The target was a Hint domain-containing protein from Chitinibacteraceae. The binding site spanned a strand region, an adjoining short helix and loop, and a second loop, presenting a mixture of charged and nonpolar side chains.

Target sequence: MQTHSQDKIENLARSISNGGLVAGTQVWTDQGLKPIEAIEVGDMVLSKPENGDGGQQYKRVVKTFVHEAKEILELRVKVGEKTKVIYPTANHPFWVVEEKEEWRELANGELVSSSTFTEIGWLPADELIRYKHHVQLSDGSLAMVSAILPVYCTKEQGVGFIPLLQDPNRHDYGNLTDFNRGRKFIPGEYDPTEDDWDDDDPYLKVRVYNFEVEDFHTYFVDCGVWVHM

Starting sequence of the 86-residue minibinder: MIITYKELLRELGDIIKEIEKMKDKKFRKELMYLADKLGELIQNYDDPEKVKEVFKKLAEKGSKGNEFIKKKYEEYGKDGKKKLVN

The two are predicted to dock like this:
Amino acid sequence: MQTHSQDKIENLARSISNGGLVAGTQVWTDQGLKPIEAIEVGDMVLSKPENGDGGQQYKRVVKTFVHEAKEILELRVKVGEKTKVIYPTANHPFWVVEEKEEWRELANGELVSSSTFTEIGWLPADELIRYKHHVQLSDGSLAMVSAILPVYCTKEQGVGFIPLLQDPNRHDYGNLTDFNRGRKFIPGEYDPTEDDWDDDDPYLKVRVYNFEVEDFHTYFVDCGVWVHM
Amino acid sequence: MIITYKELLRELGDIIKEIEKMKDKKFRKELMYLADKLGELIQNYDDPEKVKEVFKKLAEKGSKGNEFIKKKYEEYGKDGKKKLVN
């Protein structure tokens, strides 16, 4: 039987070839946050060893990648009371931790709970499970995956539609994000009025970015989410 | 056996993953909305004001479903046997 570390490495091999994140994704560097599309060979990015062991340090970018016409997801994570969003390709890997809570009855009849945290390791974005999986943040905390949503085409190239699930007064509709402008939210409700030709390929495709980090092969994005190359 | 709210939420997560695979877009959308509201209830079970807000949203959704049924009923009356309309 393979070890957990070997299983994690094998999953990464499947994802490295063409995964990525949209323009405007902020990468943690020694010079502060830098948009992923501006990352260059020689930049020093915050990183952590890909096997999960060891501390954070800045490591050198050794190669950059650009992939055209890739489908993306809206990944929502809960940080405290706030929702943060990331736009990965389906195969982009995240370090996953799962919490399991158990209740026990004490001798006096009181119920107490305890939690066990299991590091699952690297999973691609489309294998994340809402409410069950947590991603690791740069401050060592965990953020629950609160949604994994497809991004649909609109009539405007580079502008994606994401249905609202949280507000019944708006759930007949959704919101737009302009990926031509680095993930710019477009205020207001959007009513998808078309057409549907339907189902054949309704998903938005955009340019995505990735890069290789020396030795560690990992980096941190946006609110500090730990990802693999 | 005692099922915690976090464990119930994890079970809901697995159910949502299965709902996402459904091909019937309308039914999938309705189930996803209900699953989303159930998730809000589970996460906020001990906050009466948040629970009340979720039930208010569910009631509004049910009202829209009633309007859909009313429209279908009226269409049937116009195109079918007028006994039901009179």

The effect of each swap was inferred by modelling, so all structures and outcomes were computed rather than measured. Initially, the binder's first strand lay against target Trp103 and Leu111, its first helix ran from target Glu99 to the Ile129–Lys132 loop, and its second and third helices reached target Pro168. Each mutant was built from, and compared with, the best design so far, termed the incumbent.

R10D+K25R+K64F pushed predicted binding sharply downward, leaving no reliable pose. Binder Arg10 had formed a salt bridge with target Glu98, and aspartate may have been repelled there. Binder Lys25 had paired with target Asp199, while binder Lys64 only grazed target Pro168 and Asn169. No swap was isolated, and the starting design remained the incumbent.

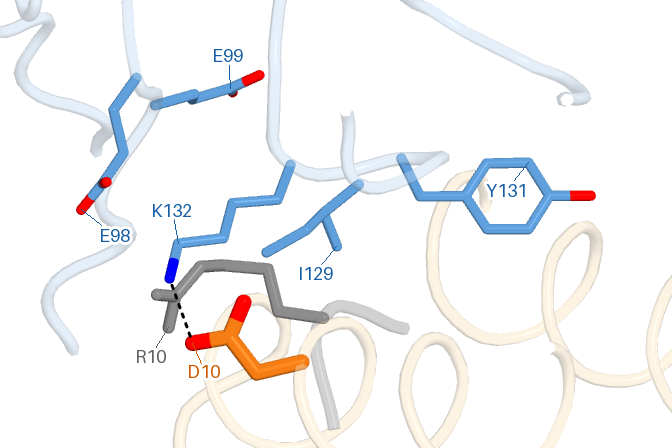
R10D near target Glu98, Glu99 and Lys132, with the old side chain in gray, the new one in orange and target residues in blue. The close-ups each come from a single predicted structure, whose polar contacts are dashed; only those that persist from model to model count as bonds in the text.

For T4S, the result was likely better binding. Threonine in the binder's first strand had packed against target Glu101, Glu102 and Trp103, whereas serine hydrogen-bonded to Glu101. Losing the methyl group may have helped the hydroxyl reach that partner. Elsewhere, binder Asp14 and Glu30 gained packing on target Lys132 and Pro168, respectively, while binder Lys25 and Lys57 lost their contacts. This mutant became the incumbent.

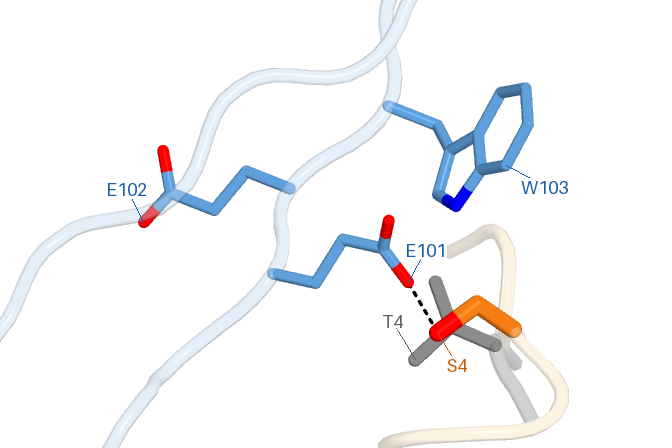
T4S beside target Glu101, Glu102 and Trp103.

The predicted effect of E7D+I16V+E20L+E30K was a large reduction in binding, and the mutant was dropped. No dependable complex emerged. Binder Glu7 had hydrogen-bonded to the backbone of target Glu101, and binder Ile16 had rested on target Arg130 and Tyr131, so shorter side chains may have fallen out of reach. The charge reversal at binder Glu30, beside target Pro168, could also have contributed; binder Glu20 had no stable partner.

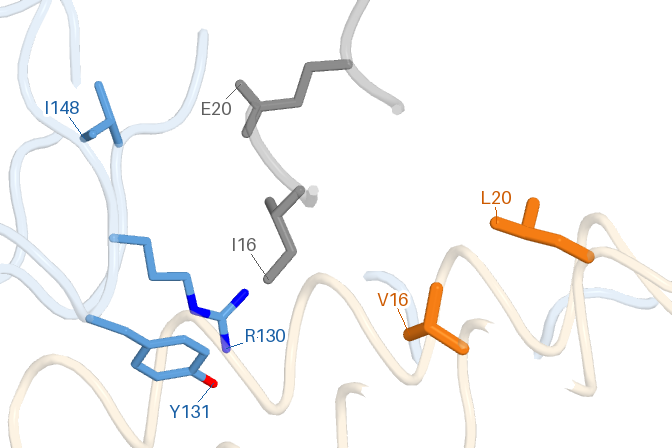
E20L and I16V overlaid on the incumbent's pose, with target Arg130, Tyr131 and Ile148.

When K29A was introduced, predicted binding was essentially unchanged. Lysine in the binder's second helix had formed a salt bridge with target Asp172 and a hydrogen bond to the backbone of target Arg170. Alanine kept neither, suggesting that these links contributed little, as is common for solvent-exposed charges. The swap was not retained.

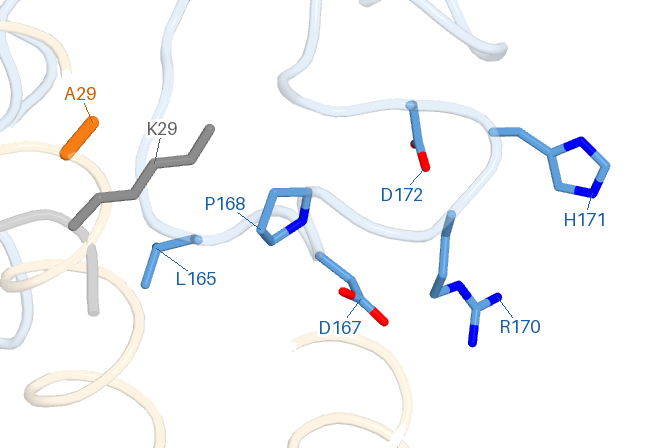
K29A near target Pro168, Arg170 and Asp172.

L12I+G13A+K29F drove modelled binding far downward, with no credible pose, and was discarded. Binder Leu12 had packed on target Tyr131, and binder Gly13 had lightly touched target Ile129–Tyr131. A branched isoleucine or an added methyl might have disturbed this close approach. Since alanine was tolerated at binder position 29, any harm from phenylalanine more plausibly reflected its bulk than the lost salt bridge.

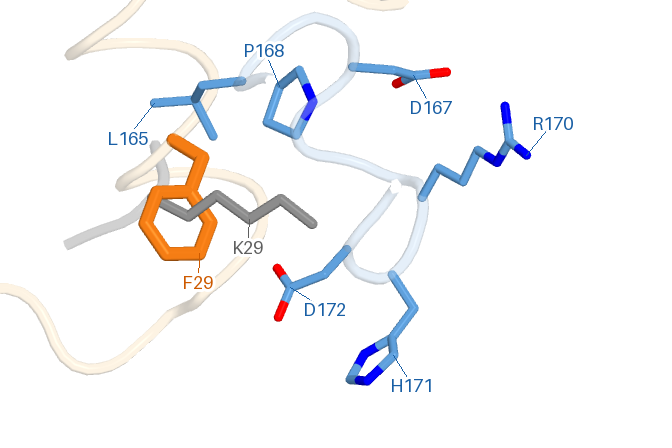
K29F overlaid on the incumbent's pose, near target Pro168, Arg170 and Asp172.

K17L+E20Y+Q43F likely bound much worse and was set aside. The complex could not be placed with confidence. Binder Lys17 had packed on target Ile129 and donated hydrogen bonds to the backbone of target Asp126 and Leu128, which a leucine side chain cannot do. That loss was a plausible cause, although aromatic rings also replaced binder Glu20 and Gln43, which had made little or no contact.

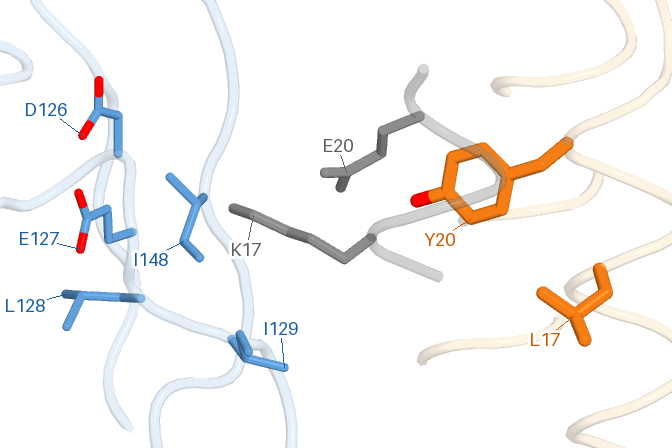
K17L and E20Y overlaid on the incumbent's pose, with target Asp126–Ile129 and Ile148.

The effect of K64D on computed binding was neutral, and the incumbent stood. Neither side chain at this position in the binder's third helix engaged the target consistently, which probably explained the tolerance of a reversed charge. Binder Glu30 lost its packing on target Pro168 without evident cost.

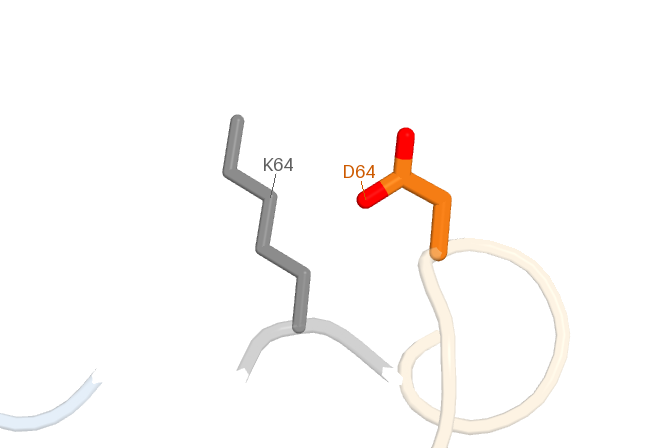
K64D with the earlier binder overlaid on the new pose and no target residue close enough to draw.

With S4A+K29P+Y33L, predicted binding was greatly weakened, and no trustworthy pose remained. Alanine removed the binder hydroxyl that had bonded to target Glu101, and leucine replaced the ring that had lain on target Gln166 and Pro168. Proline, besides removing the link to target Asp172, may have distorted the binder's second helix. These possibilities were not separated, and the mutant was rejected.

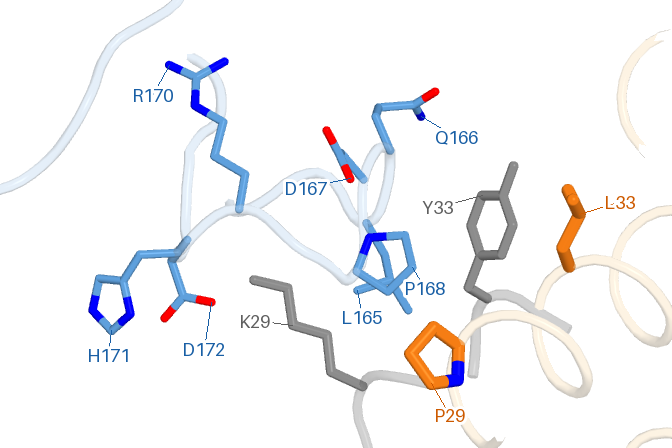
K29P and Y33L overlaid on the incumbent's pose, near target Gln166, Pro168 and Asp172.

R10M+D14V+G39A+K57E pushed predicted binding upward and became the incumbent. Binder Arg10 had been linked to target Glu98 and the Glu99 backbone but sat close to the like-charged target Lys132; methionine instead packed along Glu99, Lys100 and Lys132. Binder Val14 exchanged the aspartate's salt bridge to Lys132 for packing on target Ile129. Binder Ala39 settled on target Tyr131, which glycine had only brushed, while binder position 57 stayed out of contact.

The pose also shifted. Binder Lys6 gained a hydrogen bond to target Ser115, binder Glu7 moved its hydrogen bond to target Trp103, and binder Leu12 and Ile16 left target Tyr131. Nonpolar packing appeared to suit this patch better than the earlier charge pairs, although no individual swap could be credited.

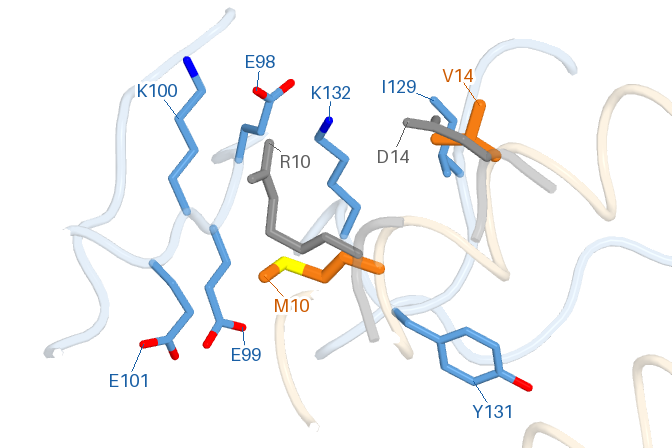
R10M and D14V among target Glu98–Glu101, Ile129, Tyr131 and Lys132.

For L41A, the prediction was much worse binding, without a reliable pose. Leu41, in the binder's second helix, had no persistent target contact, so the interface offered no explanation. Shortening it may have disturbed the binder's own packing in this sequence context. The incumbent was kept.

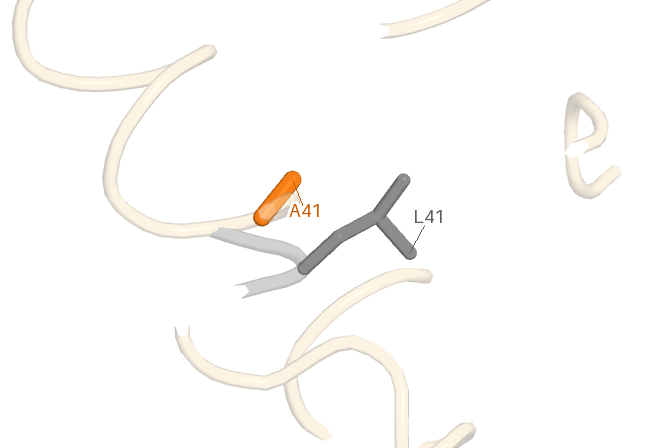
L41A overlaid on the incumbent's pose, with no target residue close enough to draw.

The predicted effect of Q43V+F68W+N86Q was a reduction in binding, so it was not adopted. Binder Gln43 had skimmed target Tyr131, and valine lost that slight contact. Binder positions 68 and 86 had no stable partner before or after. These small contact changes did not clearly account for the decline.

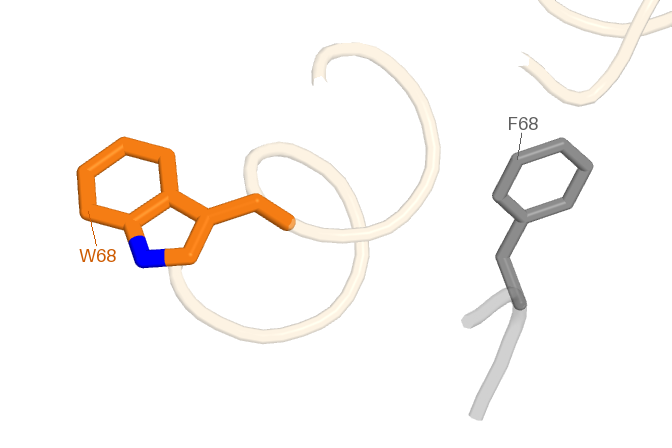
F68W with the earlier binder overlaid on the new pose and no target residue close enough to draw.

When I16Q+K25L+G80W+N86E was introduced, modelled binding was severely weakened and the pose became indeterminate. Binder Ile16 had packed on target Arg130, where polar glutamine may have fitted poorly. Binder Lys25 had only grazed target Asp198, and binder Gly80 and Asn86 made no steady contact, though tryptophan in place of a loop glycine might have strained the fold. None of the swaps was retained.

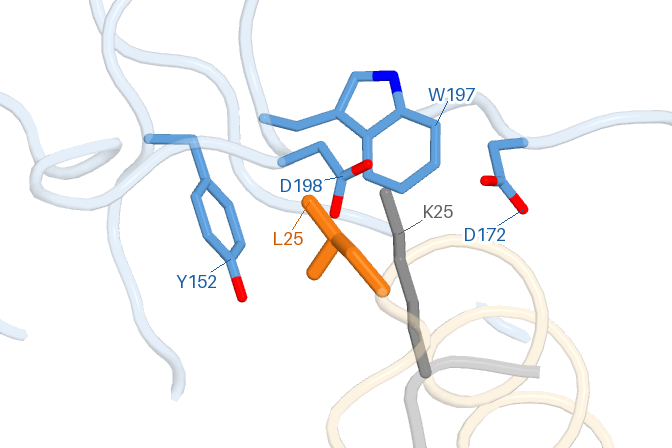
K25L overlaid on the incumbent's pose, near target Asp172, Trp197 and Asp198.

G13R+F68R+Y76R+N86S sent predicted binding steeply downward and was discarded. No convincing complex formed in the model. Arginine at binder position 13 may have crowded target Ile129–Tyr131, consistent with the earlier decline involving alanine there. The other positions lacked steady target contacts, but replacing two aromatic residues with arginine could have destabilized the binder's fourth helix.

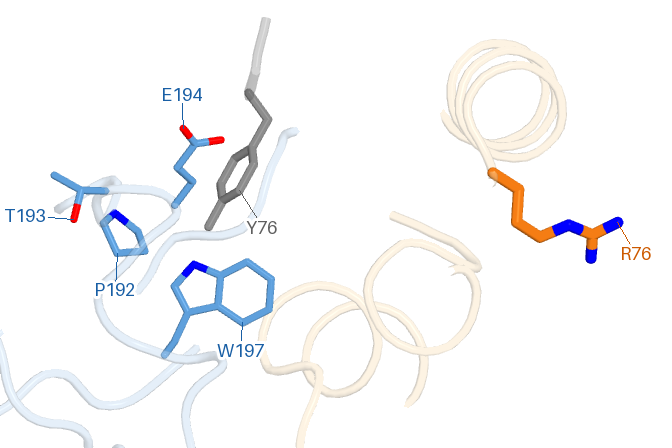
Y76R overlaid on the incumbent's pose, near target Pro192, Glu194 and Trp197.

V14Y+K29R+S63A+Y76F likely bound far worse, and the incumbent was unchanged. Binder Tyr14 kept the packing on target Ile129 and added Lys132, while binder Arg29 traded the salt bridge to target Asp172 for packing on target Tyr173 and Trp197. Binder positions 63 and 76 remained out of contact. The pose shifted and binder Met10 lost target Lys100, suggesting that the larger side chains displaced the binder from a better fit.

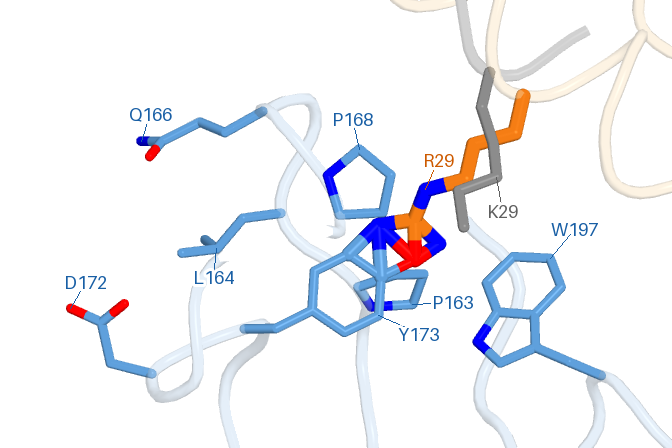
K29R near target Asp172, Tyr173 and Trp197.

The computed effect of Y33F+K61L+K82I on binding was neutral. Binder Phe33 spread across target Leu165–Pro168, where tyrosine had packed only on Pro168, so the hydroxyl appeared dispensable. Binder Leu61 preserved the lysine's contact with Pro168, and binder position 82 stayed unengaged. The broader contact brought no predicted gain, and the mutant was not carried forward.

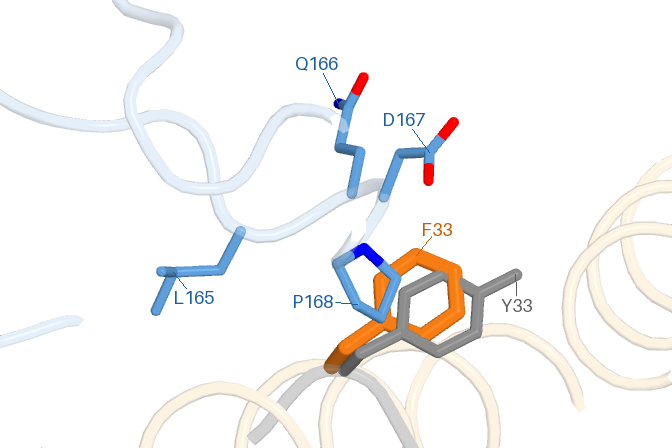
Y33F against target Leu165, Gln166, Asp167 and Pro168.

When L41A+N44S+Y45G was introduced, predicted binding improved, and this mutant became the incumbent. None of these positions, in the binder's second helix and the following loop, held a steady target contact before or after, so contacts did not explain the gain. Because L41A alone had been strongly unfavorable, its effect evidently depended on the accompanying swaps, which may have let this corner of the binder repack.

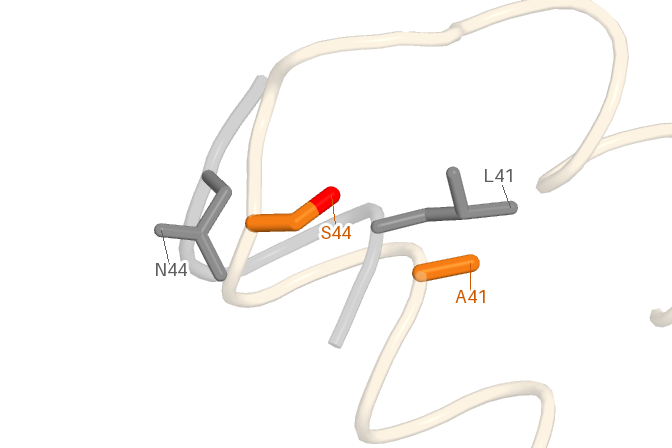
L41A and N44S, with no target residue close enough to draw.

The best design overall carried T4S+R10M+D14V+G39A+L41A+N44S+Y45G+K57E. It had a confidently modelled interface and was predicted to bind far better than the starting design.

Final sequence: MIISYKELLMELGVIIKEIEKMKDKKFRKELMYLADKLAEAIQSGDDPEKVKEVFKELAEKGSKGNEFIKKKYEEYGKDGKKKLVN

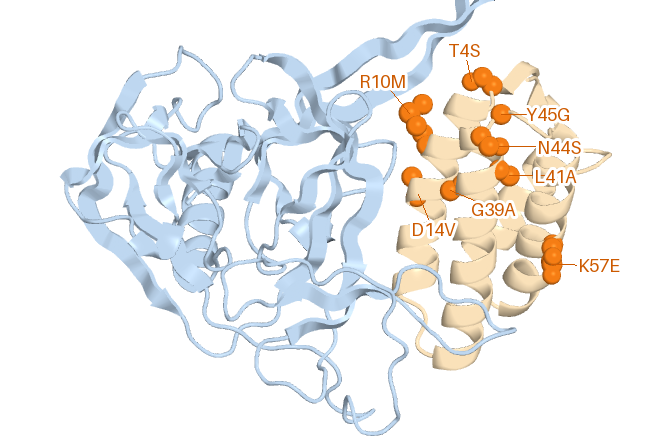
The final complex, with the target in pale blue, the binder in pale orange and side chains that differ from the start as orange spheres.

Overall, the predictions favored a binder strand with nonpolar Ile2 against target Trp103 and Leu111 and a small hydroxyl at position 4 for target Glu101. In the binder's first helix, they favored Lys6 for target Glu99 and Ser115, Glu7 for target Trp103, and Lys17 as a donor to the backbone of target Asp126 and Leu128. Moderately sized nonpolar residues carried the central packing: binder Met10 on target Glu99, Lys100 and Lys132, binder Val14 on target Ile129, binder Ile16 on target Arg130, and binder Leu9 and Ala39 on target Tyr131. The second helix also supplied Asp36 for target Arg130 and an aromatic ring at position 33 over target Pro168, whereas its salt bridge to target Asp172 appeared optional.

The predictions argued against enlarging binder Gly13, placing aspartate at position 10, adding bulk at 14 or 29, putting proline in the second helix, or replacing Ile16 or Lys17, although each caution rested on combined swaps. They also disfavored shortening binder Leu41 without accompanying changes nearby.